# Fitting a nanobody to a Leptolyngbyaceae carrier domain-containing protein

This site on a carrier domain-containing protein from Leptolyngbyaceae mixes exposed leucine, proline and phenylalanine side chains with acidic ones, across both helices and loops. A binder has to cover the greasy patches while leaving the nearby charges either paired or open to water. All structures and binding effects described here are computed, and none come from measurement.

Target sequence: MWRELNNVVLNVRTYADLSPDLSVRRRIHQDWRLRPARNSEDWYRSFWQPLAISQDLSAFIYQQMESYSGLPFAKVTPRDRLTEDLQLPLVCWFDWECNLCDDFRDRFGIEISDRLDVGMLHTVRDLVIFLNQQLLSVNC

Starting nanobody (VHH): QVQLQESGGGLVQAGGSLRLSCAVSGITVSTSWVYWYRQAPGKQRELVAIITNGGTTLYADSAKGRFTISRDNTKNTVYLQMDNLKPEDTAVYYCNAKIRLKYYWGQGTQVTVSS

Modelled complex:
């Protein structure tokens, strides 16, 4: 059984044995305690409305990324780096990127699993712009 | 065919050091994110350290300050240097490589730290 896993790409979506690092989550919550907090509407108005990004996409990212990471997205800004600042590889479930693709398809009807590469994205802004481009390319 | 092979595990006294190796074939390690996980008997598998394709490193709190992840691109190999080992570090250590949404696992190497 274990040897079979070495030769197969394993994509685990719902019940991974690999849990998030709760102490890292807690430390980030403490480190960010003095950051201003924005509800989903304020997050949209402050950061994404000026870039002509829809409120629906802004709300989707706000809600889903908080769910995957356990981080207070009310305190996240566009400049925050996905790895160095949010530490997503430590705080998210191991399969969160697959969940993002499924949730995006369920919400917007667009399959992105063949194009999403979080390793090529640096900041929250980069992620938001990538997802917005997927919406715009279908409508063009 | 992507393959990962861990080595360098063994028995070591508390306070000692080990260097684990993860030899990668079938993909280029410098274009991958490489993770070290560990699993002690009766416990969940936990992430220990990460090296990104760009060379950025992250550590779980249990490893920070004691463990160092590194990469040798000419050998297509990732290392975990483990210093000041404690009995609590006793586990099977697995490497994992990720490109986009695809994950590849090694078979694991046993590390046992005696008091």
């Amino acid at each position: 059984m274990w040897r079979e896993l070495n030769n197969v790409v394993l994509n685990v979506r719902t019940y991974a044995d690999l849990s998030p690092d709760l102490s890292v989550r807690r430390r980030i919550h403490q480190d960010w305690r003095l950051r201003p907090a924005r509800n989903s509407e304020d997050w949209y108005r402050s950061f994404w409305q000026p870039l002509a990004i829809s409120q629906d996409l802004s709300a989707f990212i706000y809600q889903q990324m908080e769910s995957y990471s356990g981080l207070p997205f009310a305190k996240v800004t566009p400049r925050d780096r996905l790895t160095e600042d949010l530490q997503l590889p430590l705080v998210c479930w191991f399969d969160w990127e697959c969940n993002l693709c499924d949730d995006f398809r369920d919400r917007f009807g667009i399959e992105i699993s063949d194009r999403l590469d979080v390793g090529m994205l640096h900041t929250v802004r980069d992620l938001v712009i990538f997802l917005n481009q997927q919406l715009l390319s279908v409508n063009c | 065919q992507v393959q990962l092979q861990e080595s360098g595990g063994g028995l070591v006294q508390a306070g000692g050091s080990l260097r684990l190796s993860c030899a990668v074939s079938g993909i280029t390690v410098s274009t991958s994110w490489v993770y070290w996980y560990r699993q002690a008997p009766g416990k969940q598998r936990e992430l220990v350290a990460i090296i990104t394709n760009g060379g950025t490193t992250l550590y779980a709190d249990s490893a920070k300050g004691r463990f160092t992840i590194s990469r040798d691109n000419t050998k297509n190999t990732v290392y975990l240097q483990m210093d000041n080992l404690k009995p609590e570090d006793t586990a099977v250590y697995y490497c994992n490589a990720k490109i986009r949404l695809k994950y590849y696992w090694g078979q694991g190497t046993q590390v046992t730290v005696s008091s």

Residues are numbered sequentially along each chain, with no antibody numbering scheme. In the starting model, the binder's framework lies against target L18 and L90, and its D61 forms a salt bridge with target R27. CDR1 and CDR2 meet the target around T83 and P89, while CDR3 reaches F94, E97 and the stretch from S113 to D117.

## Y35P

Y35P in the binder's CDR1 is expected to lower affinity for the target. The tyrosine only grazes target P89, and the proline makes no lasting contact. Elsewhere, binder I50 loses target L90 and binder R100 loses target D117. Proline lacks a backbone NH and fits poorly in a strand, so the cost may come from disturbing the scaffold beneath these residues. The starting design stands.

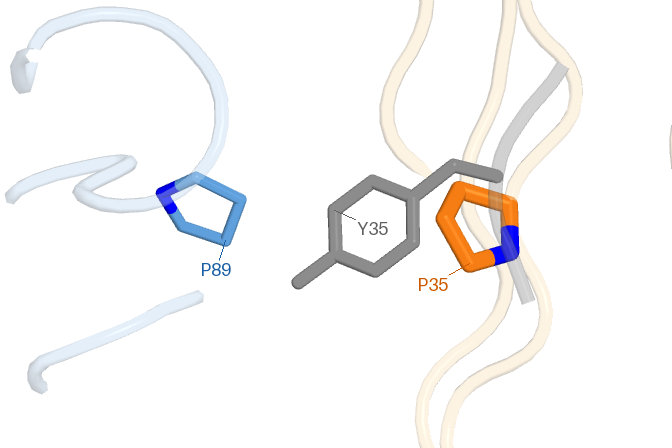
Binder Y35P beside target P89, with the old side chain in gray, the new one in orange and target residues in blue. In every panel, a dashed line is a polar contact in that particular model; some don't hold up in repeat predictions, and the text doesn't count them.

## L101I

The complex with the L101I variant is predicted to be less tightly bound than the starting one. In CDR3, the leucine rests against target E97, C98 and S113, whereas the isoleucine keeps only C98. The two are equally large and nonpolar, which points to shape: branching next to the backbone seems to stop the side chain from spanning this patch. L101 stays.

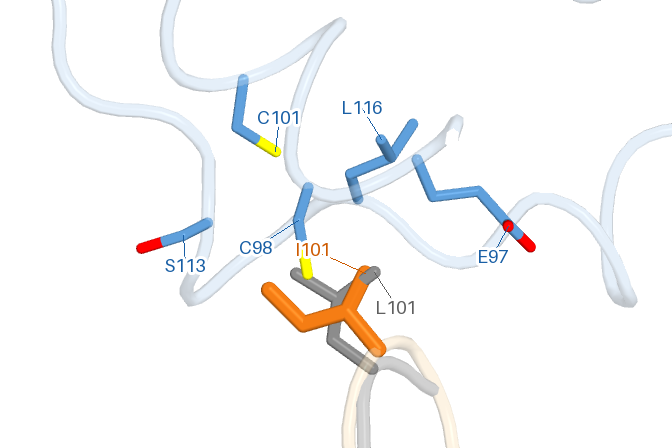
Binder L101I with target E97, C98, C101, S113 and L116.

## Y103H

The Y103H variant's modelled grip on the target is tighter than before. This CDR3 tyrosine lies against target F94 and hydrogen-bonds to its backbone, and histidine keeps the packing without that bond. Binder Y37 now also meets F94, while binder R100 gains a hydrogen bond to the backbone of target S113 and packs against target D114. The smaller ring may let the surrounding residues settle closer. Y103H is carried forward as the best design so far.

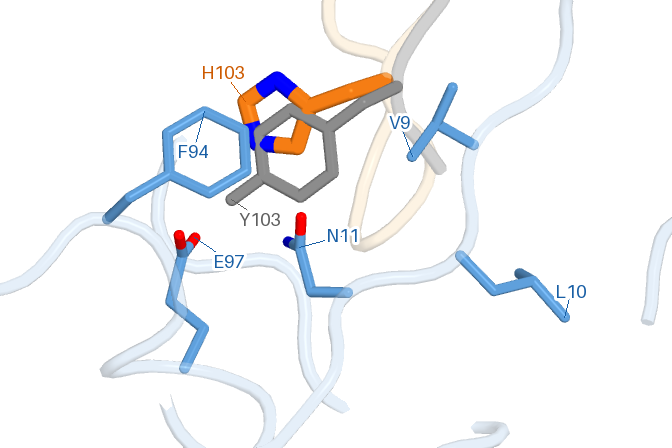
Binder Y103H with target V9, L10, N11, F94 and E97.

## W33N

The predicted effect of W33N is to reduce binding. The broad indole of this CDR1 tryptophan covers target T83, P89 and G119, and asparagine holds none of them. Binder R100 also loses its hydrogen bond to target S113. Proline and glycine offer surfaces that suit a flat ring, and a short amide probably leaves them uncovered. W33 is retained.

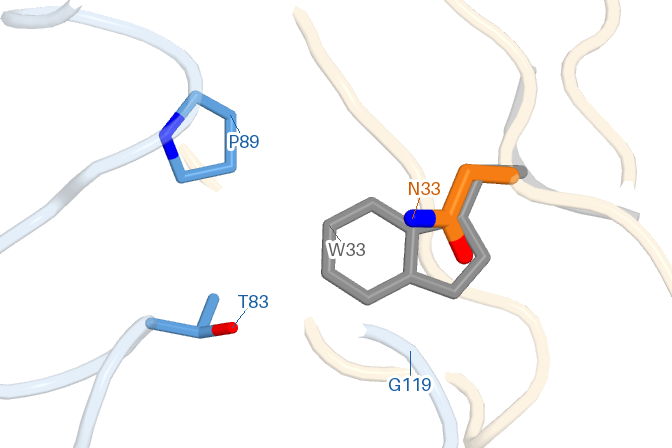
Binder W33N with target T83, P89 and G119.

## R100H

The R100H variant's computed affinity probably sinks below that of the best design so far. The CDR3 arginine hydrogen-bonds to the backbone of target S113 and D114 and lies against D114 and D117. Histidine merely brushes D117. Shorter and mostly neutral, it seems a poor substitute for a flexible, positive side chain beside an acidic loop. R100 stays.

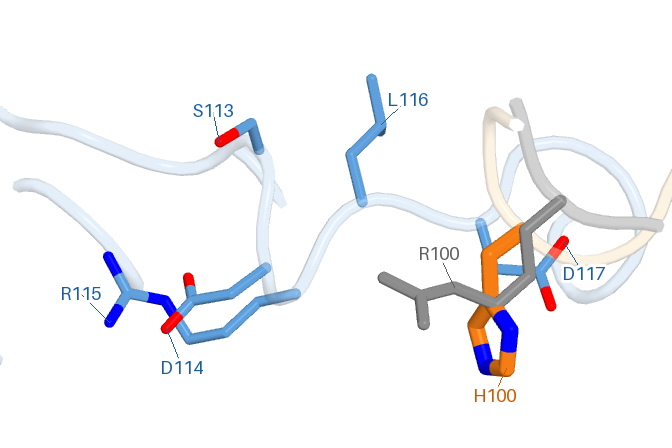
Binder R100H with target S113, D114, R115, L116 and D117.

## T57I

T57I in the binder's CDR2 is expected to leave affinity about where it is. Neither side chain has a stable contact with the target. Binder R100 loses its hydrogen bond to target S113 and its packing on D114 without evident cost, which cautions against using those contacts to explain other outcomes. The mutation is not adopted.

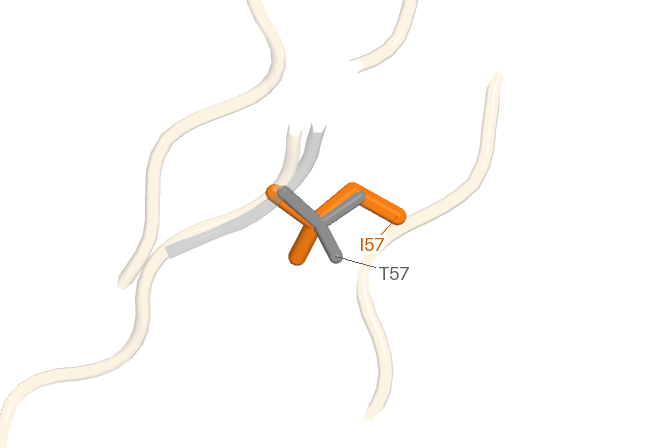
Binder T57I, with no target residue close enough to be drawn.

## H103I

The complex with the H103I variant is predicted to be far less tightly bound than the best design so far. Isoleucine still packs against target F94 and even adds target V12. However, binder Q44 loses its hydrogen bond to target S19, and binder R100 lets go of target S113 and D114. A branched side chain may sit against F94 differently from a flat ring and shift the wider interface, though the contacts do not fully explain so large a drop. H103 is kept.

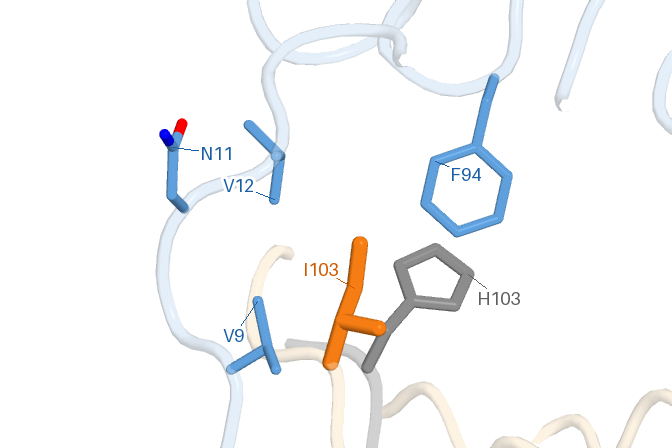
Binder H103I with target V9, N11, V12 and F94.

## V34N

The V34N variant's modelled grip is essentially no tighter or looser than before. Neither valine nor asparagine at this CDR1 position engages the target. This side chain usually points into the nanobody core, so an unchanged binding prediction says little about whether the fold tolerates a polar residue there. V34 remains.

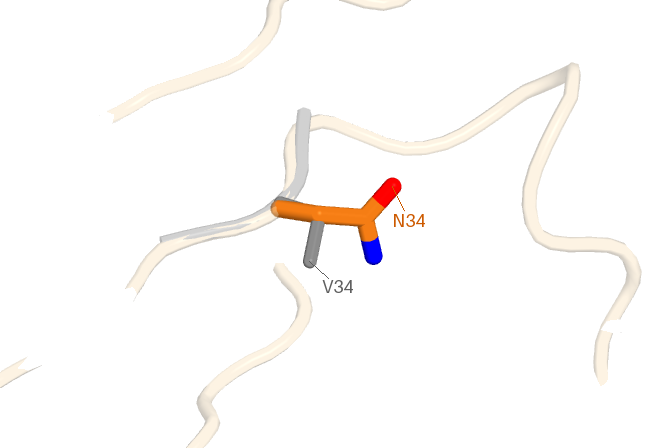
Binder V34N, with no target residue near enough to appear.

## W33I

In the prediction, W33I reduces binding. Like asparagine, isoleucine gives up the tryptophan's contacts with target T83, P89 and G119. New hydrogen bonds appear from binder T56 to target E84 and from binder W105 to target N11, while binder R100 loses target S113 and D114. Since both a polar and a nonpolar replacement fall short, this position appears to need the size and flat face of the indole. W33 stays.

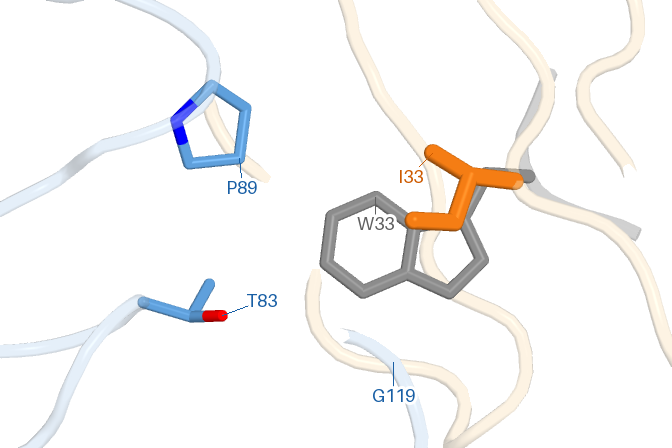
Binder W33I with target T83, P89 and G119.

## Y104F

The Y104F variant's computed affinity probably stays level with the best design so far. This CDR3 tyrosine has only a glancing contact with target N7, and phenylalanine has no persistent partner. The hydroxyl appears to contribute little at the edge of the interface. The mutation is set aside.

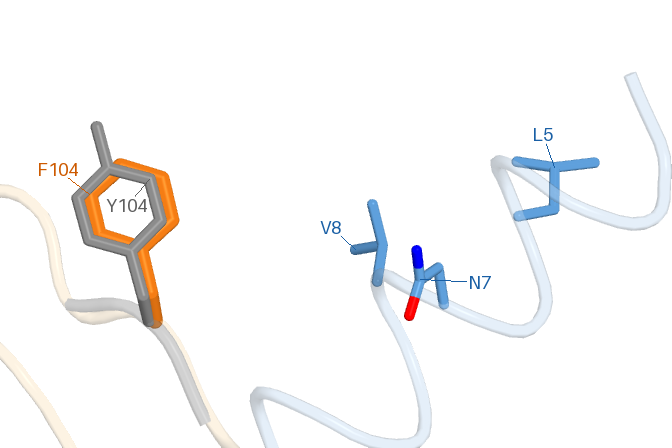
Binder Y104F with target L5, N7 and V8.

## H103S

H103S in the binder is expected to lower affinity for the target. Histidine packs against target F94, while serine only skims F94 and V9. Binder R100 again loses target S113 and D114. Serine suggests that being small and polar is not enough, and isoleucine that nonpolar bulk is not enough either. Together with the tyrosine result, this points to a compact, flat ring, and H103 is retained.

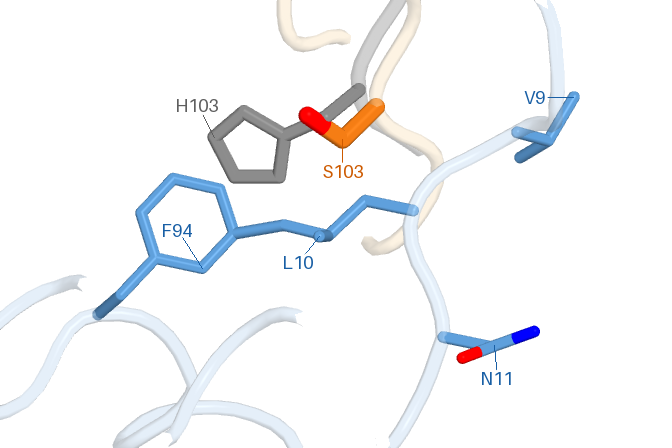
Binder H103S with target V9, L10, N11 and F94.

## I50V

The complex with the I50V variant is predicted to be more tightly bound than the best design so far. Both side chains at this CDR2 position pack against target P89, and elsewhere binder W33 loses its contact with target T83. The contacts do not explain the gain, although removing one carbon might ease crowding against the rigid proline. I50V joins Y103H in the new best design so far.

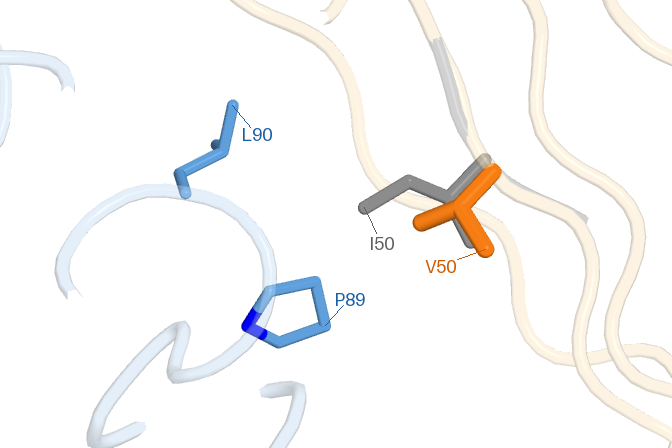
Binder I50V with target P89 and L90.

## R100Y

The R100Y variant's modelled grip on the target is looser than before. In the design that now carries V50, the arginine only lightly touches target E97, L116 and D117, and tyrosine actually packs more firmly on D117. Direct contact therefore does not account for the loss. Both tyrosine and histidine give up a full positive charge near target carboxylates, so longer-range attraction is a plausible common explanation. R100 stays.

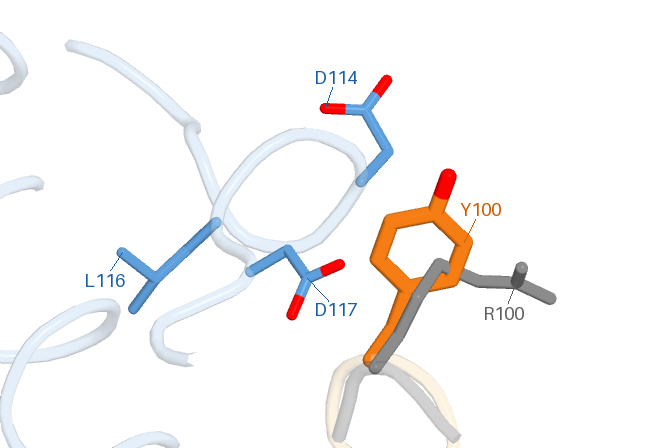
Binder R100Y with target D114, L116 and D117.

## L58N

What L58N does, according to the model, is reduce binding. The CDR2 leucine sits against target T83, Q87, P89 and L90. Asparagine loses P89, keeps the others and hydrogen-bonds to the backbone of T83, which binder T56 now also touches. The new bond probably cannot repay the lost nonpolar cover and the cost of stripping water from an amide. L58 is kept.

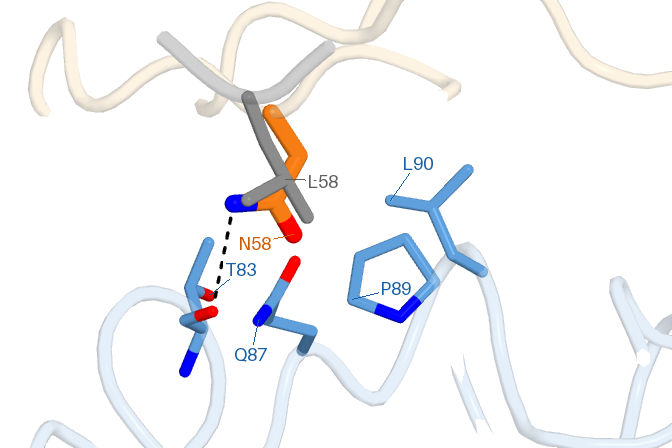
Binder L58N with target T83, Q87, P89 and L90.

## Y59F

The Y59F variant's predicted affinity probably stays level with the best design so far. Either ring at this CDR2 position makes only marginal contact with target L90, so the hydroxyl seems to have no role at the interface. The mutation is not carried forward.

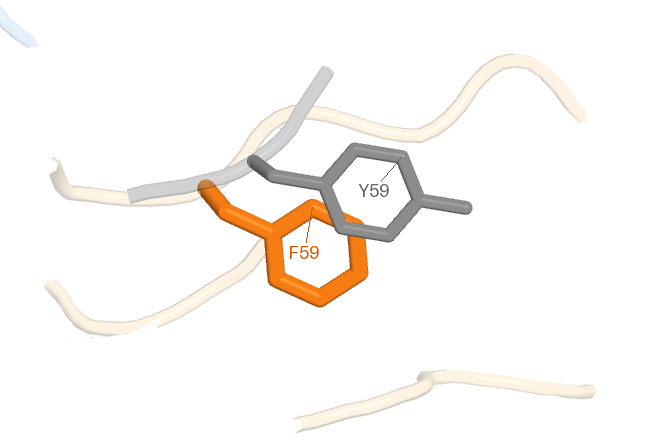
Binder Y59F, with no target residue close enough to be shown.

## T56G

T56G in the binder is expected to lower affinity for the target. The CDR2 threonine rests against target E84, and glycine has no side chain to maintain that contact. Glycine may also make the loop more flexible and so costlier to order on binding. T56 remains.

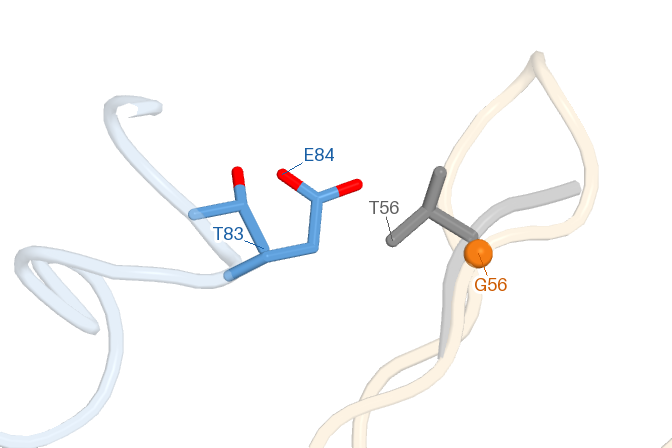
Binder T56G with target T83 and E84.

## The resulting design

The best design overall is Y103H/I50V, which is predicted to bind far better than the starting nanobody and has a confidently modelled interface.

Final sequence: QVQLQESGGGLVQAGGSLRLSCAVSGITVSTSWVYWYRQAPGKQRELVAVITNGGTTLYADSAKGRFTISRDNTKNTVYLQMDNLKPEDTAVYYCNAKIRLKHYWGQGTQVTVSS

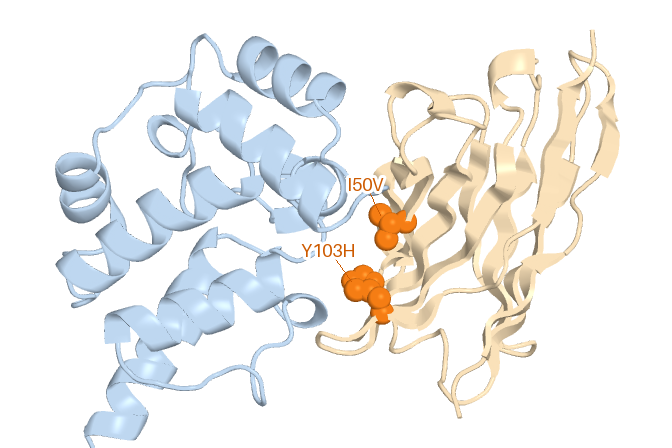
The whole final complex, with the target in pale blue, the binder in pale orange and the mutated side chains V50 and H103 as orange spheres.

## What this target wants from a binder

The predictions favor well-fitted nonpolar cover around target P89 and L90. On the binder, that means a broad ring at 33, valine over isoleucine at 50 and leucine at 58, with T56 resting on target E84 alongside. In CDR3 they favor a compact ring at 103 against target F94, with histidine the best of those tried. They also favor leucine at 101 across target E97, C98 and S113, and arginine at 100 near the acidic loop, even where its direct contacts are faint.

Other contacts in the final model are untested by mutation. Binder Y37, R45 and W105 surround target L18, with W105 also meeting F94. Binder Q44 and R45 hydrogen-bond to the backbone of target A16 and D17, respectively, and binder L47 covers target P89 and L90. Salt bridges join binder D61 to target R27 and binder K98 to target E97. Binder K64 sits near the like-charged target R27, a possible repulsion that remains unexplored.

The predictions argue against proline at binder position 35, glycine at 56, a polar amide at 58, a neutral ring at 100, smaller side chains at 33, and branching next to the backbone at 101 or 103. The mutations tried at 34, 57, 59 and 104 make little difference to predicted binding. Across this site, the shape and charge of a side chain appear to be better guides than whether it adds a contact or a hydrogen bond.